# Mutating a minibinder against a guanylate cyclase domain-containing protein

The target was a guanylate cyclase domain-containing protein from Actinomycetes. All structures and binding effects here were computed, not measured.

Target sequence: MTRGENFGRRLLVSMDAKSYGRADDQQQDAIQTGLLAVADAAAEHAGLVRSAWDRQSSGDGELAVLPLTEAEPRVVDDFVRELAAALTDHNYDLRPQSRLRLRVAIHHGVAIPAGNGYRGRGVVVVSRLVDSEPIRAALAAQNQANLAVILSKQVYTDTIVQRHTSLAHQEFRRVQVANKEFTEEAWLRLPGHDVHALDLTATAGGRRERTASEPRKPAEPTPTRPADVHIEFQREVTAPRSVFGISNRWD

Starting binder: SLLEALMNFIKAFKEFNKQMDVLEEDFSQENYLKLEEKLENFLEALGDLKEEMEANGYDVTVSVEDEATSDMTYNFKFSMDISPADNN

The two are predicted to dock like this:
């Protein structure tokens, strides 16, 4: 067995242009053309092979499923850096309402070819991240930023916490992303801008931020058991090693 | 109702576990995609249960983690903490 086998797990990049509303068909074409141009330039400058990415158009954006040969830390660090630079160049002479401003989500998860696209939880997660309230609010709140990036917990842990990039953890802000009835953590960054200075609390997550300018009275010194009921379940399922006829490689 | 949400949660959890048994016997991409469908049903039922418990005066904290690894292994972890809400 090789360490490169990943049971259909792929690095996923979703990019969406911020909409200004009222864009006509020609402005929409310019946005989509600009997205392709800046993404192509960024990948080239980061030493990535953009032509090998499986790409699907999605509204004013793109979902990309990357080949196993692309290094995840290079995507999180170098590609994002070059994308920010390419956006700055693209927007230099443009009016504010014509500027290309992107939300980018990066996740590593299962994506399996099905029909004309991909299926799997990896696709669901990266799509929710790029459309999430925190990244939308951040790009809206900092109108000088051209790029906002959100990492799944897995990508953040594997690249930033494990120190596989040049990026410091202080450049990221932990946020809560709504997933139906509960929230999940993700890590938000605005290249070239201070993400921590932004007010993201106005409509945070599924949990209302309606309390408590001050904790109630004195914190009670007595609670040692915070829950009346604790339920825990854990399970691991592994393919048999001796079944060579069904062993597949994913590259 | 709370009882109805609990029964739906138990049913969805049993179906999810049954699909993990299927995946263990035949670790294929098709069976894994079926497992993801059962996971989504479980997450929906879990959310409904959490909402009903909160409506009935409880604080509920949930944590769900799942991962398919490169060694053709699927890991799943779930926890739930339930306590009376202090503000009620």
């Amino acid at each position: 067995m090789t360490r490169g086998e990943n049971f259909g797990r792929r690095l996923l990049v979703s990019m969406d242009a911020k909409s200004y509303g009222r864009a006509d068909d020609q402005q929409q074409d310019a946005i989509q053309t600009g997205l392709l141009a800046v993404a192509d330039a960024a990948a080239e400058h980061a030493g990535l092979v953009r032509s090998a990415w499986d790409r699907q158009s999605s509204g004013d954006g793109e979902l990309a499923v990357l080949p196993l040969t692309e290094a995840e830390p290079r995507v999180v660090d170098d590609f994002v850096r070059e994308l920010a630079a390419a956006l700055t160049d693209h927007n230099y002479d443009l009016r504010p309402q014509s500027r290309l401003r992107l939300r980018v989500a990066i996740h590593h998860g299962v994506a399996i070819p099905a029909g004309n696209g991909y299926r799997g939880r990896g696709v669901v997660v990266v799509s929710r991240l790029v459309d999430s309230e925190p990244i939308r609010a951040a790009l809206a709140a900092q109108n000088q930023a051209n790029l906002a990036v959100i990492l799944s917990k897995q990508v953040y842990t594997d690249t930033i916490v494990q120190r596989h990039t040049s990026l410091a953890h202080q450049e990221f802000r932990r946020v809560q992303v709504a997933n139906k009835e509960f929230t999940e953590e993700a890590w938000l960054r605005l290249p070239g801008h201070d993400v921590h200075a932004l007010d993201l609390t106005a409509t945070a997550g599924g949990r209302r931020e309606r309390t408590a300018s001050e904790p109630r009275k004195p914190a009670e010194p007595t609670p040692t058991r915070p829950a009346d009921v604790h339920i825990e379940f854990q399970r691991e399922v592994t393919a048999p090693r001796s079944v060579f006829g069904i062993s597949n490689r994913w590259d | 109702s709370l009882l109805e949400a609990l029964m739906n949660f138990i049913k969805a959890f049993k179906e999810f576990n049954k699909q993990m048994d299927v995946l263990e016997e035949d670790f294929s991409q098709e069976n894994y995609l079926k497992l993801e469908e059962k996971l989504e049903n479980f997450l929906e039922a879990l959310g409904d249960l959490k909402e009903e418990m909160e409506a009935n005066g409880y604080d509920v904290t949930v944590s769900v983690e799942d991962e398919a690894t490169s060694d053709m292994t699927y890991n799943f972890k779930f926890s739930m903490d339930i306590s009376p809400a202090d503000n009620n």

The 88-residue binder met the target with two helices and two strands. Its strand 2 paired, backbone to backbone, with target strand V229–T238, while helix 1 covered target F233, R235 and V237. Helix 2 and strand 1 faced a second surface that included target F7, R121 and F182. Below, residues belong to the binder unless marked as the target's.

## Trial 1: Y32F and F78H

Y32 in helix 2 rested against target F7 and V110, and F78 in strand 2 paired with the backbone of target F233. Predicted binding was far weaker, and the binder could not be placed reliably. Removing a hydroxyl or putting a polar ring on the pairing strand may have been responsible.

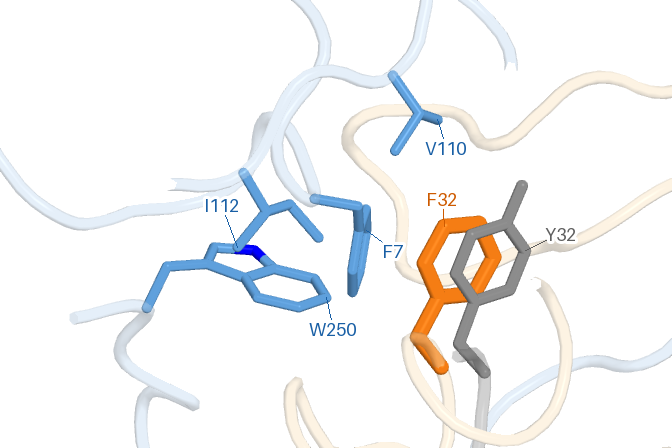
Y32F near target F7, V110 and I112, with the old side chain gray, the new one orange and target residues blue. Here and below, any dashes link polar atoms that lie close in one sampled model; the text goes by what most predictions agree on, which may be fewer bonds.

## Trial 2: L23Y, V62I and S79M

L23 in helix 1 touched target V237, V62 in strand 1 touched target F182, and S79 in strand 2 grazed target H230–E232. The calculation strongly disfavored the combination. No dependable pose emerged, possibly because the larger side chains crowded the interface.

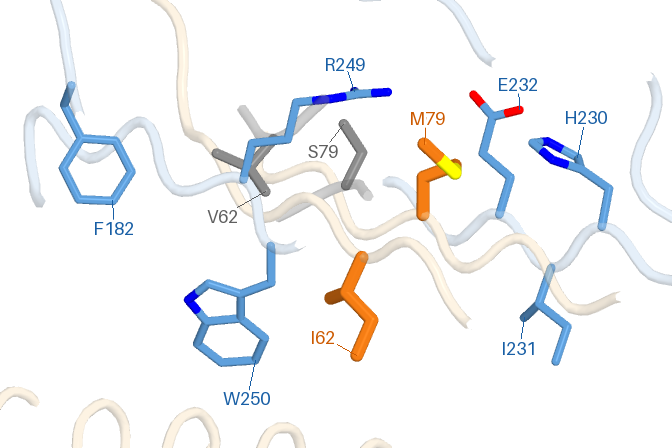
S79M and V62I with target F182, H230, I231 and E232.

## Trial 3: Y74R and I82L

Both strand 2 residues made backbone hydrogen bonds, Y74 with target V237 and I82 with target D228 and V229. The mutations were predicted to destabilize the complex greatly, leaving its arrangement uncertain. Although backbone bonds require no particular side chain, the new ones may have supported the strand poorly.

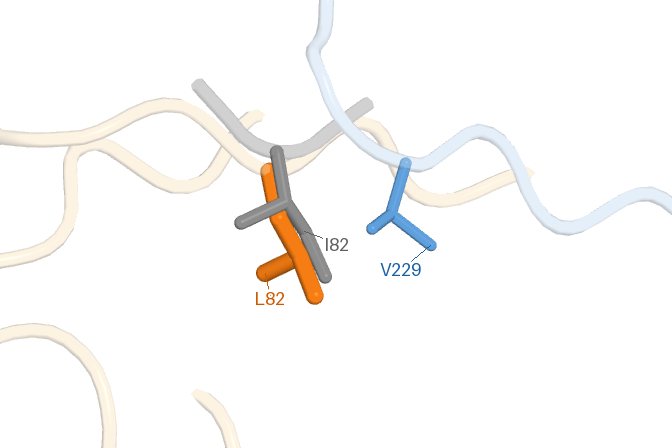
I82L beside target V229.

## Trial 4: L43E and S70D

L43 in helix 2 lay against target F182, and loop residue S70 against target N6. Predicted binding was stronger, and this variant replaced the start as the running best.

E43 kept its contact and added a salt bridge to target R121. D70 reached target R9 and hydrogen-bonded to the backbone of target F7. Both carboxylates plausibly suited the nearby arginines, though their contributions were not separated.

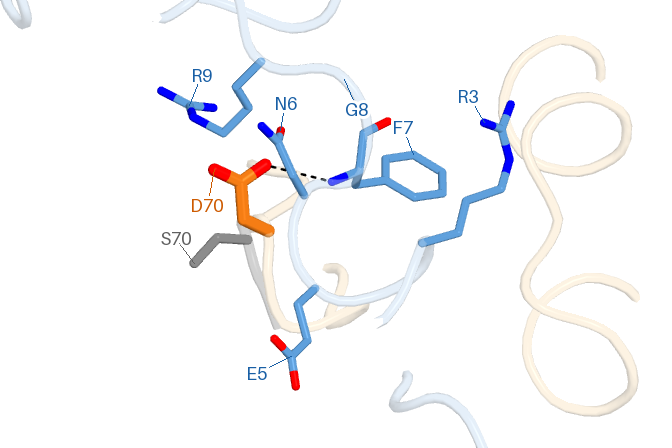
S70D with target N6, F7 and R9.

## Trial 5: N17W and E54H

N17 in helix 1 hydrogen-bonded to target R235, while E54 in helix 2 sat near the similarly charged target E181. The result was a large predicted loss, with no trustworthy pose. Replacing a small polar partner with bulky tryptophan may have outweighed any relief of repulsion.

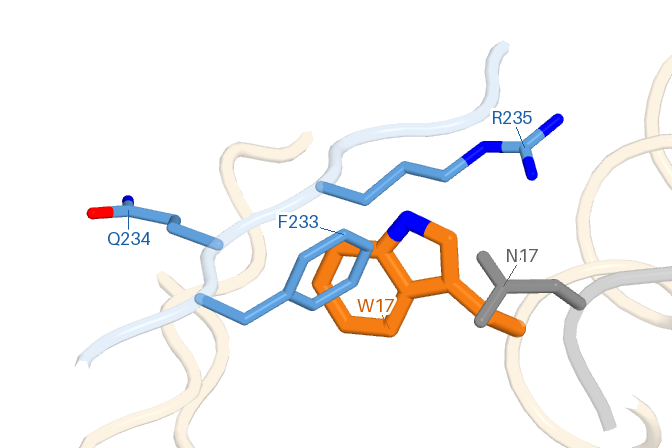
N17W laid onto the earlier pose, near target F233, Q234 and R235.

## Trial 6: F27Y and P84R

Loop residue F27 nestled against target F7, V237 and A239, and P84 in strand 2 touched target D228. The pair was predicted to weaken binding.

Y27 kept those neighbors, but R84 found no lasting partner, and a salt bridge from E44 to target K180 disappeared. The lost contacts or a hydroxyl in nonpolar surroundings could explain the decline.

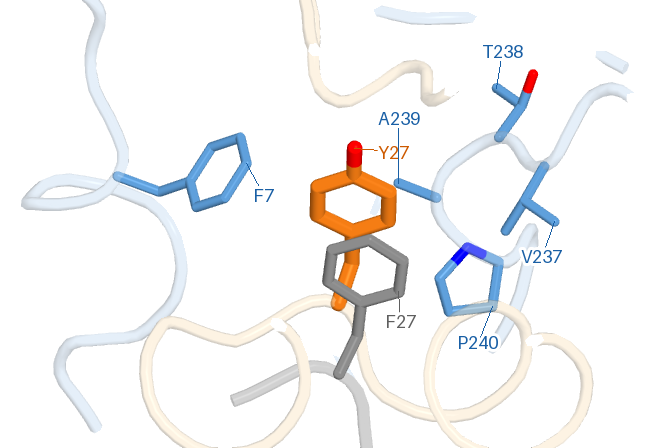
F27Y among target F7, V237 and A239.

## Trial 7: E4K and D70V

E4 in helix 1 had no persistent target contact, whereas D70 engaged target N6, F7 and R9. The calculation disfavored this variant.

K4 stayed unengaged, V70 retained only target N6, and E44 lost its bridge to target K180. Valine's side chain cannot hydrogen-bond, making position 70 the likelier cause.

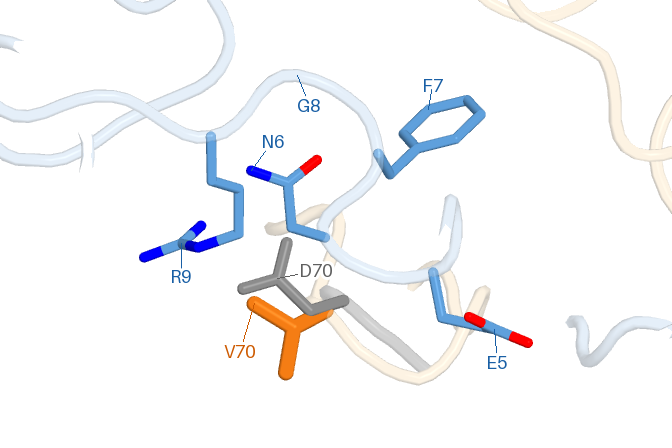
D70V with target N6, F7 and R9.

## Trial 8: E24Q, S63T and A68L

E24 in helix 1 formed a salt bridge with target R235 and touched target V237. In strand 1, S63 had no regular partner, while A68 met target F7 and made a backbone hydrogen bond with target R9. Together the mutations were predicted to stabilize the complex, and all were carried forward.

Q24 gave up the bridge but stayed against target V237, T63 brushed target T183, and L68 added packing against target R9. Fuller packing may have offset the lost charge pair.

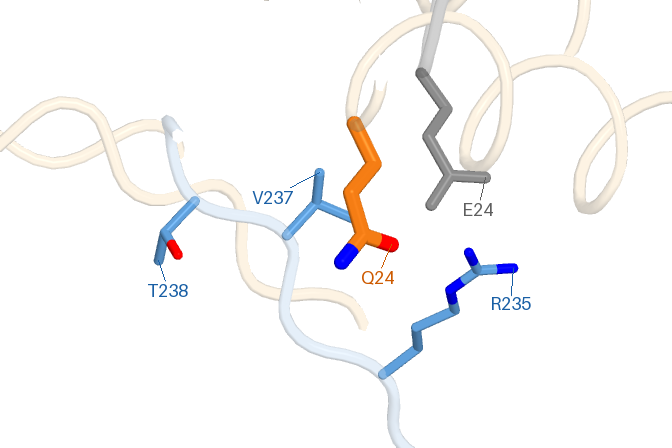
E24Q beside target R235, V237 and T238.

## Trial 9: L39E and T63G

L39 in helix 2 leaned on target R121, and T63 skimmed target T183. Predicted binding was weaker than for the running best.

E39 formed a salt bridge with target R121, as did E40, while G63 lost contact. Glycine may have loosened the strand, or another acid may have overloaded an already acidic patch.

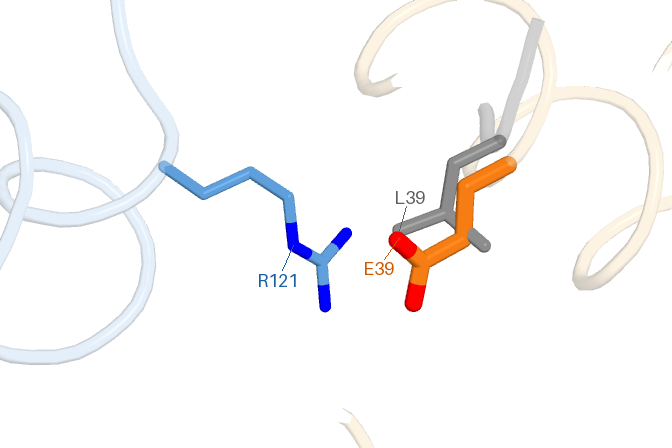
L39E beside target R121.

## Trial 10: S28G, L33M and I82V

Loop residue S28 lightly touched target F7, L33 in helix 2 met target I112, and I82 paired with the backbone of target V229. Predicted binding was essentially unchanged, so the mutations were not kept. Each replacement preserved its contacts, suggesting tolerance for modest changes here.

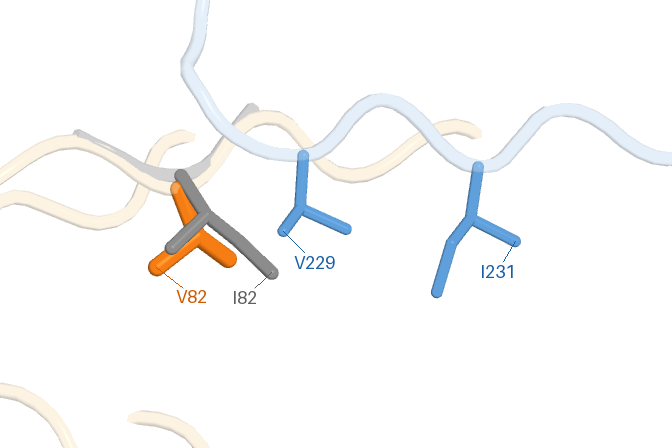
I82V near target V229 and I231.

## Trial 11: F27D and K50E

F27 contacted target F7 and V237–A239, and K50 in helix 2 lay against target E181. These mutations were predicted to weaken binding sharply, and no reliable pose remained. Charge in a nonpolar site and repulsion from target E181 were both plausible causes.

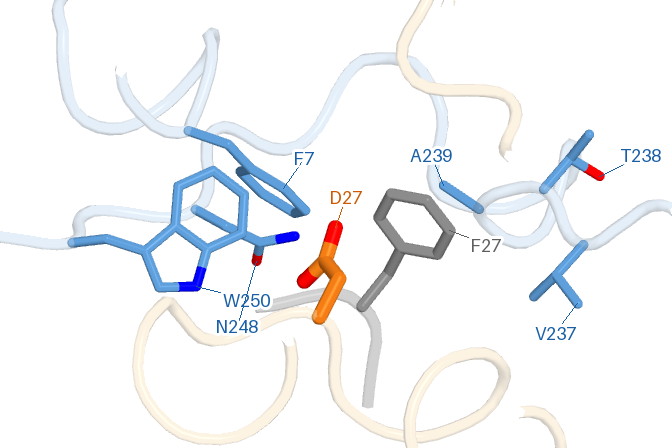
F27D laid onto the earlier pose, near target F7, V237 and A239.

## Trial 12: F27I

Here F27, spanning target F7 and V237–A239, was changed alone. A predicted loss followed.

The binder shifted, I27 touched only target A239 and V243, and E36 lost hold of target R121. The shorter, branched side chain apparently could not fill the ring's place.

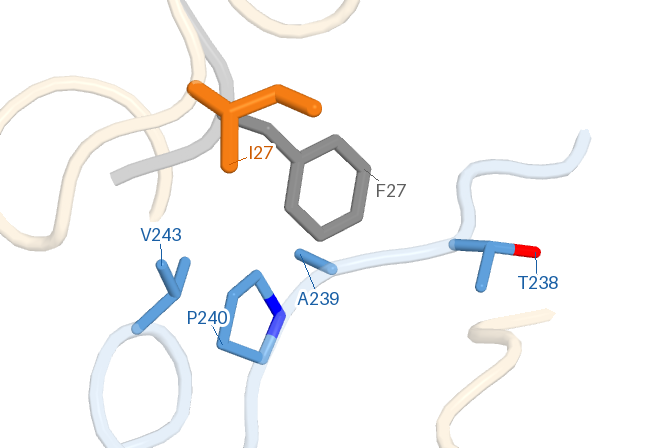
F27I near target A239 and V243, with the old binder laid onto the new pose.

## Trial 13: N17D

N17 made hydrogen bonds with target R235, including one involving backbone. The mutation left predicted binding about the same and was not retained. D17 kept the backbone bond and formed a salt bridge, suggesting that either small polar residue served.

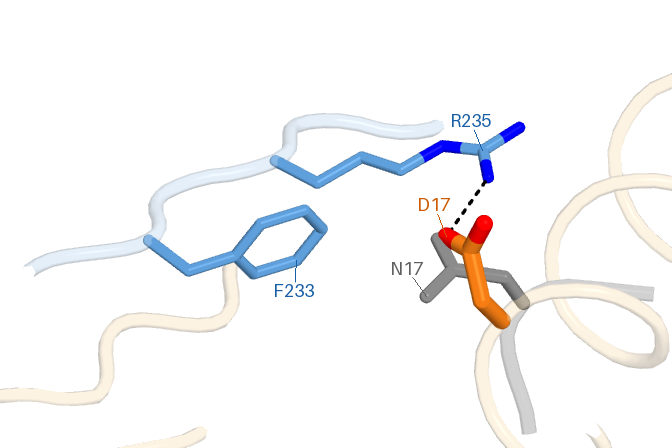
N17D with target F233 and R235.

## Trial 14: E36Y

E36 in helix 2 lay against target R121 and hydrogen-bonded to its backbone. Tyrosine was predicted to destabilize the complex.

Y36 touched target G120 and R121 without that bond, and L39 lost contact with the arginine. Added bulk seemed a poor substitute for a well-placed carboxylate.

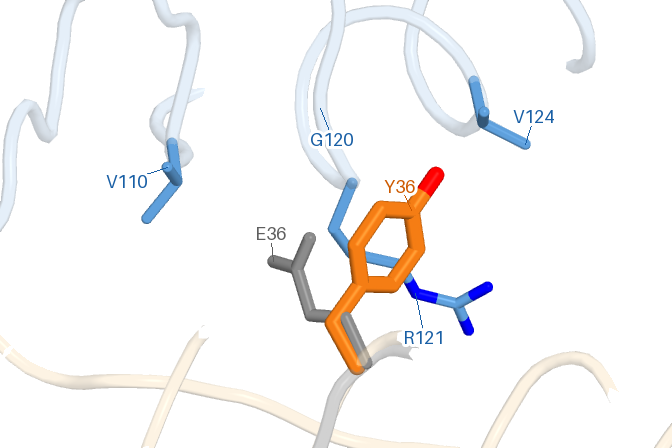
E36Y near target V110, G120 and R121.

## Trial 15: K50R

K50 rested against target E181. Arginine was predicted to strengthen binding and was kept.

R50 only grazed target loop N179–F182, but E51 exchanged its proximity to target E181 for a salt bridge with target K180. Q24 also gained a hydrogen bond to target R235. The benefit was therefore probably indirect.

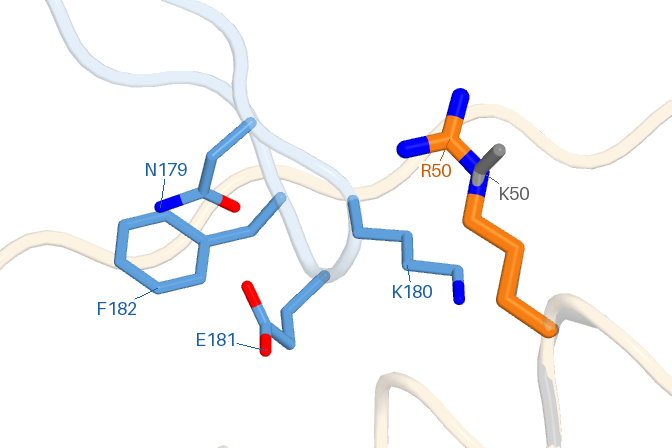
K50R near target N179–F182, with the old binder laid onto the new pose.

## The final design

The overall best carried E24Q, L43E, K50R, S63T, A68L and S70D. The calculation strongly favored it over the start and modelled its interface with confidence.

Final binder: SLLEALMNFIKAFKEFNKQMDVLQEDFSQENYLKLEEKLENFEEALGDLREEMEANGYDVTVTVEDELTDDMTYNFKFSMDISPADNN

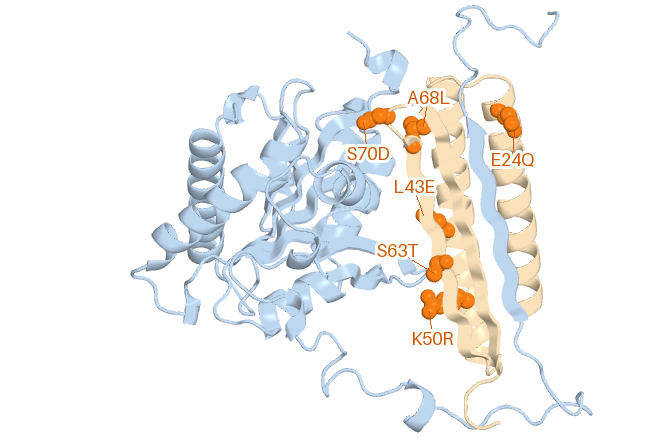
The final complex, with the target pale blue, the binder pale orange and mutated side chains as orange spheres.

## What this target wants

The predictions favor a binder whose strand 2 pairs along target V229–A239, with nonpolar F13, M20 and L23 covering target F233 and V237. They favor phenylalanine at 27, and asparagine or aspartate at 17 facing target R235.

On the second surface, the favored design placed E36 and E43 at target R121, L68 and D70 by target F7 and R9, and arginine at 50 beside target K180 and E181. Support for positions 43, 68 and 70 came only from combined mutations.

The predictions argue against isoleucine at 27 and tyrosine at 36. Combined mutations also caution against charge at 27, bulk at 17, valine at 70 and replacing Y74 or F78. A new salt bridge did not guarantee a predicted gain.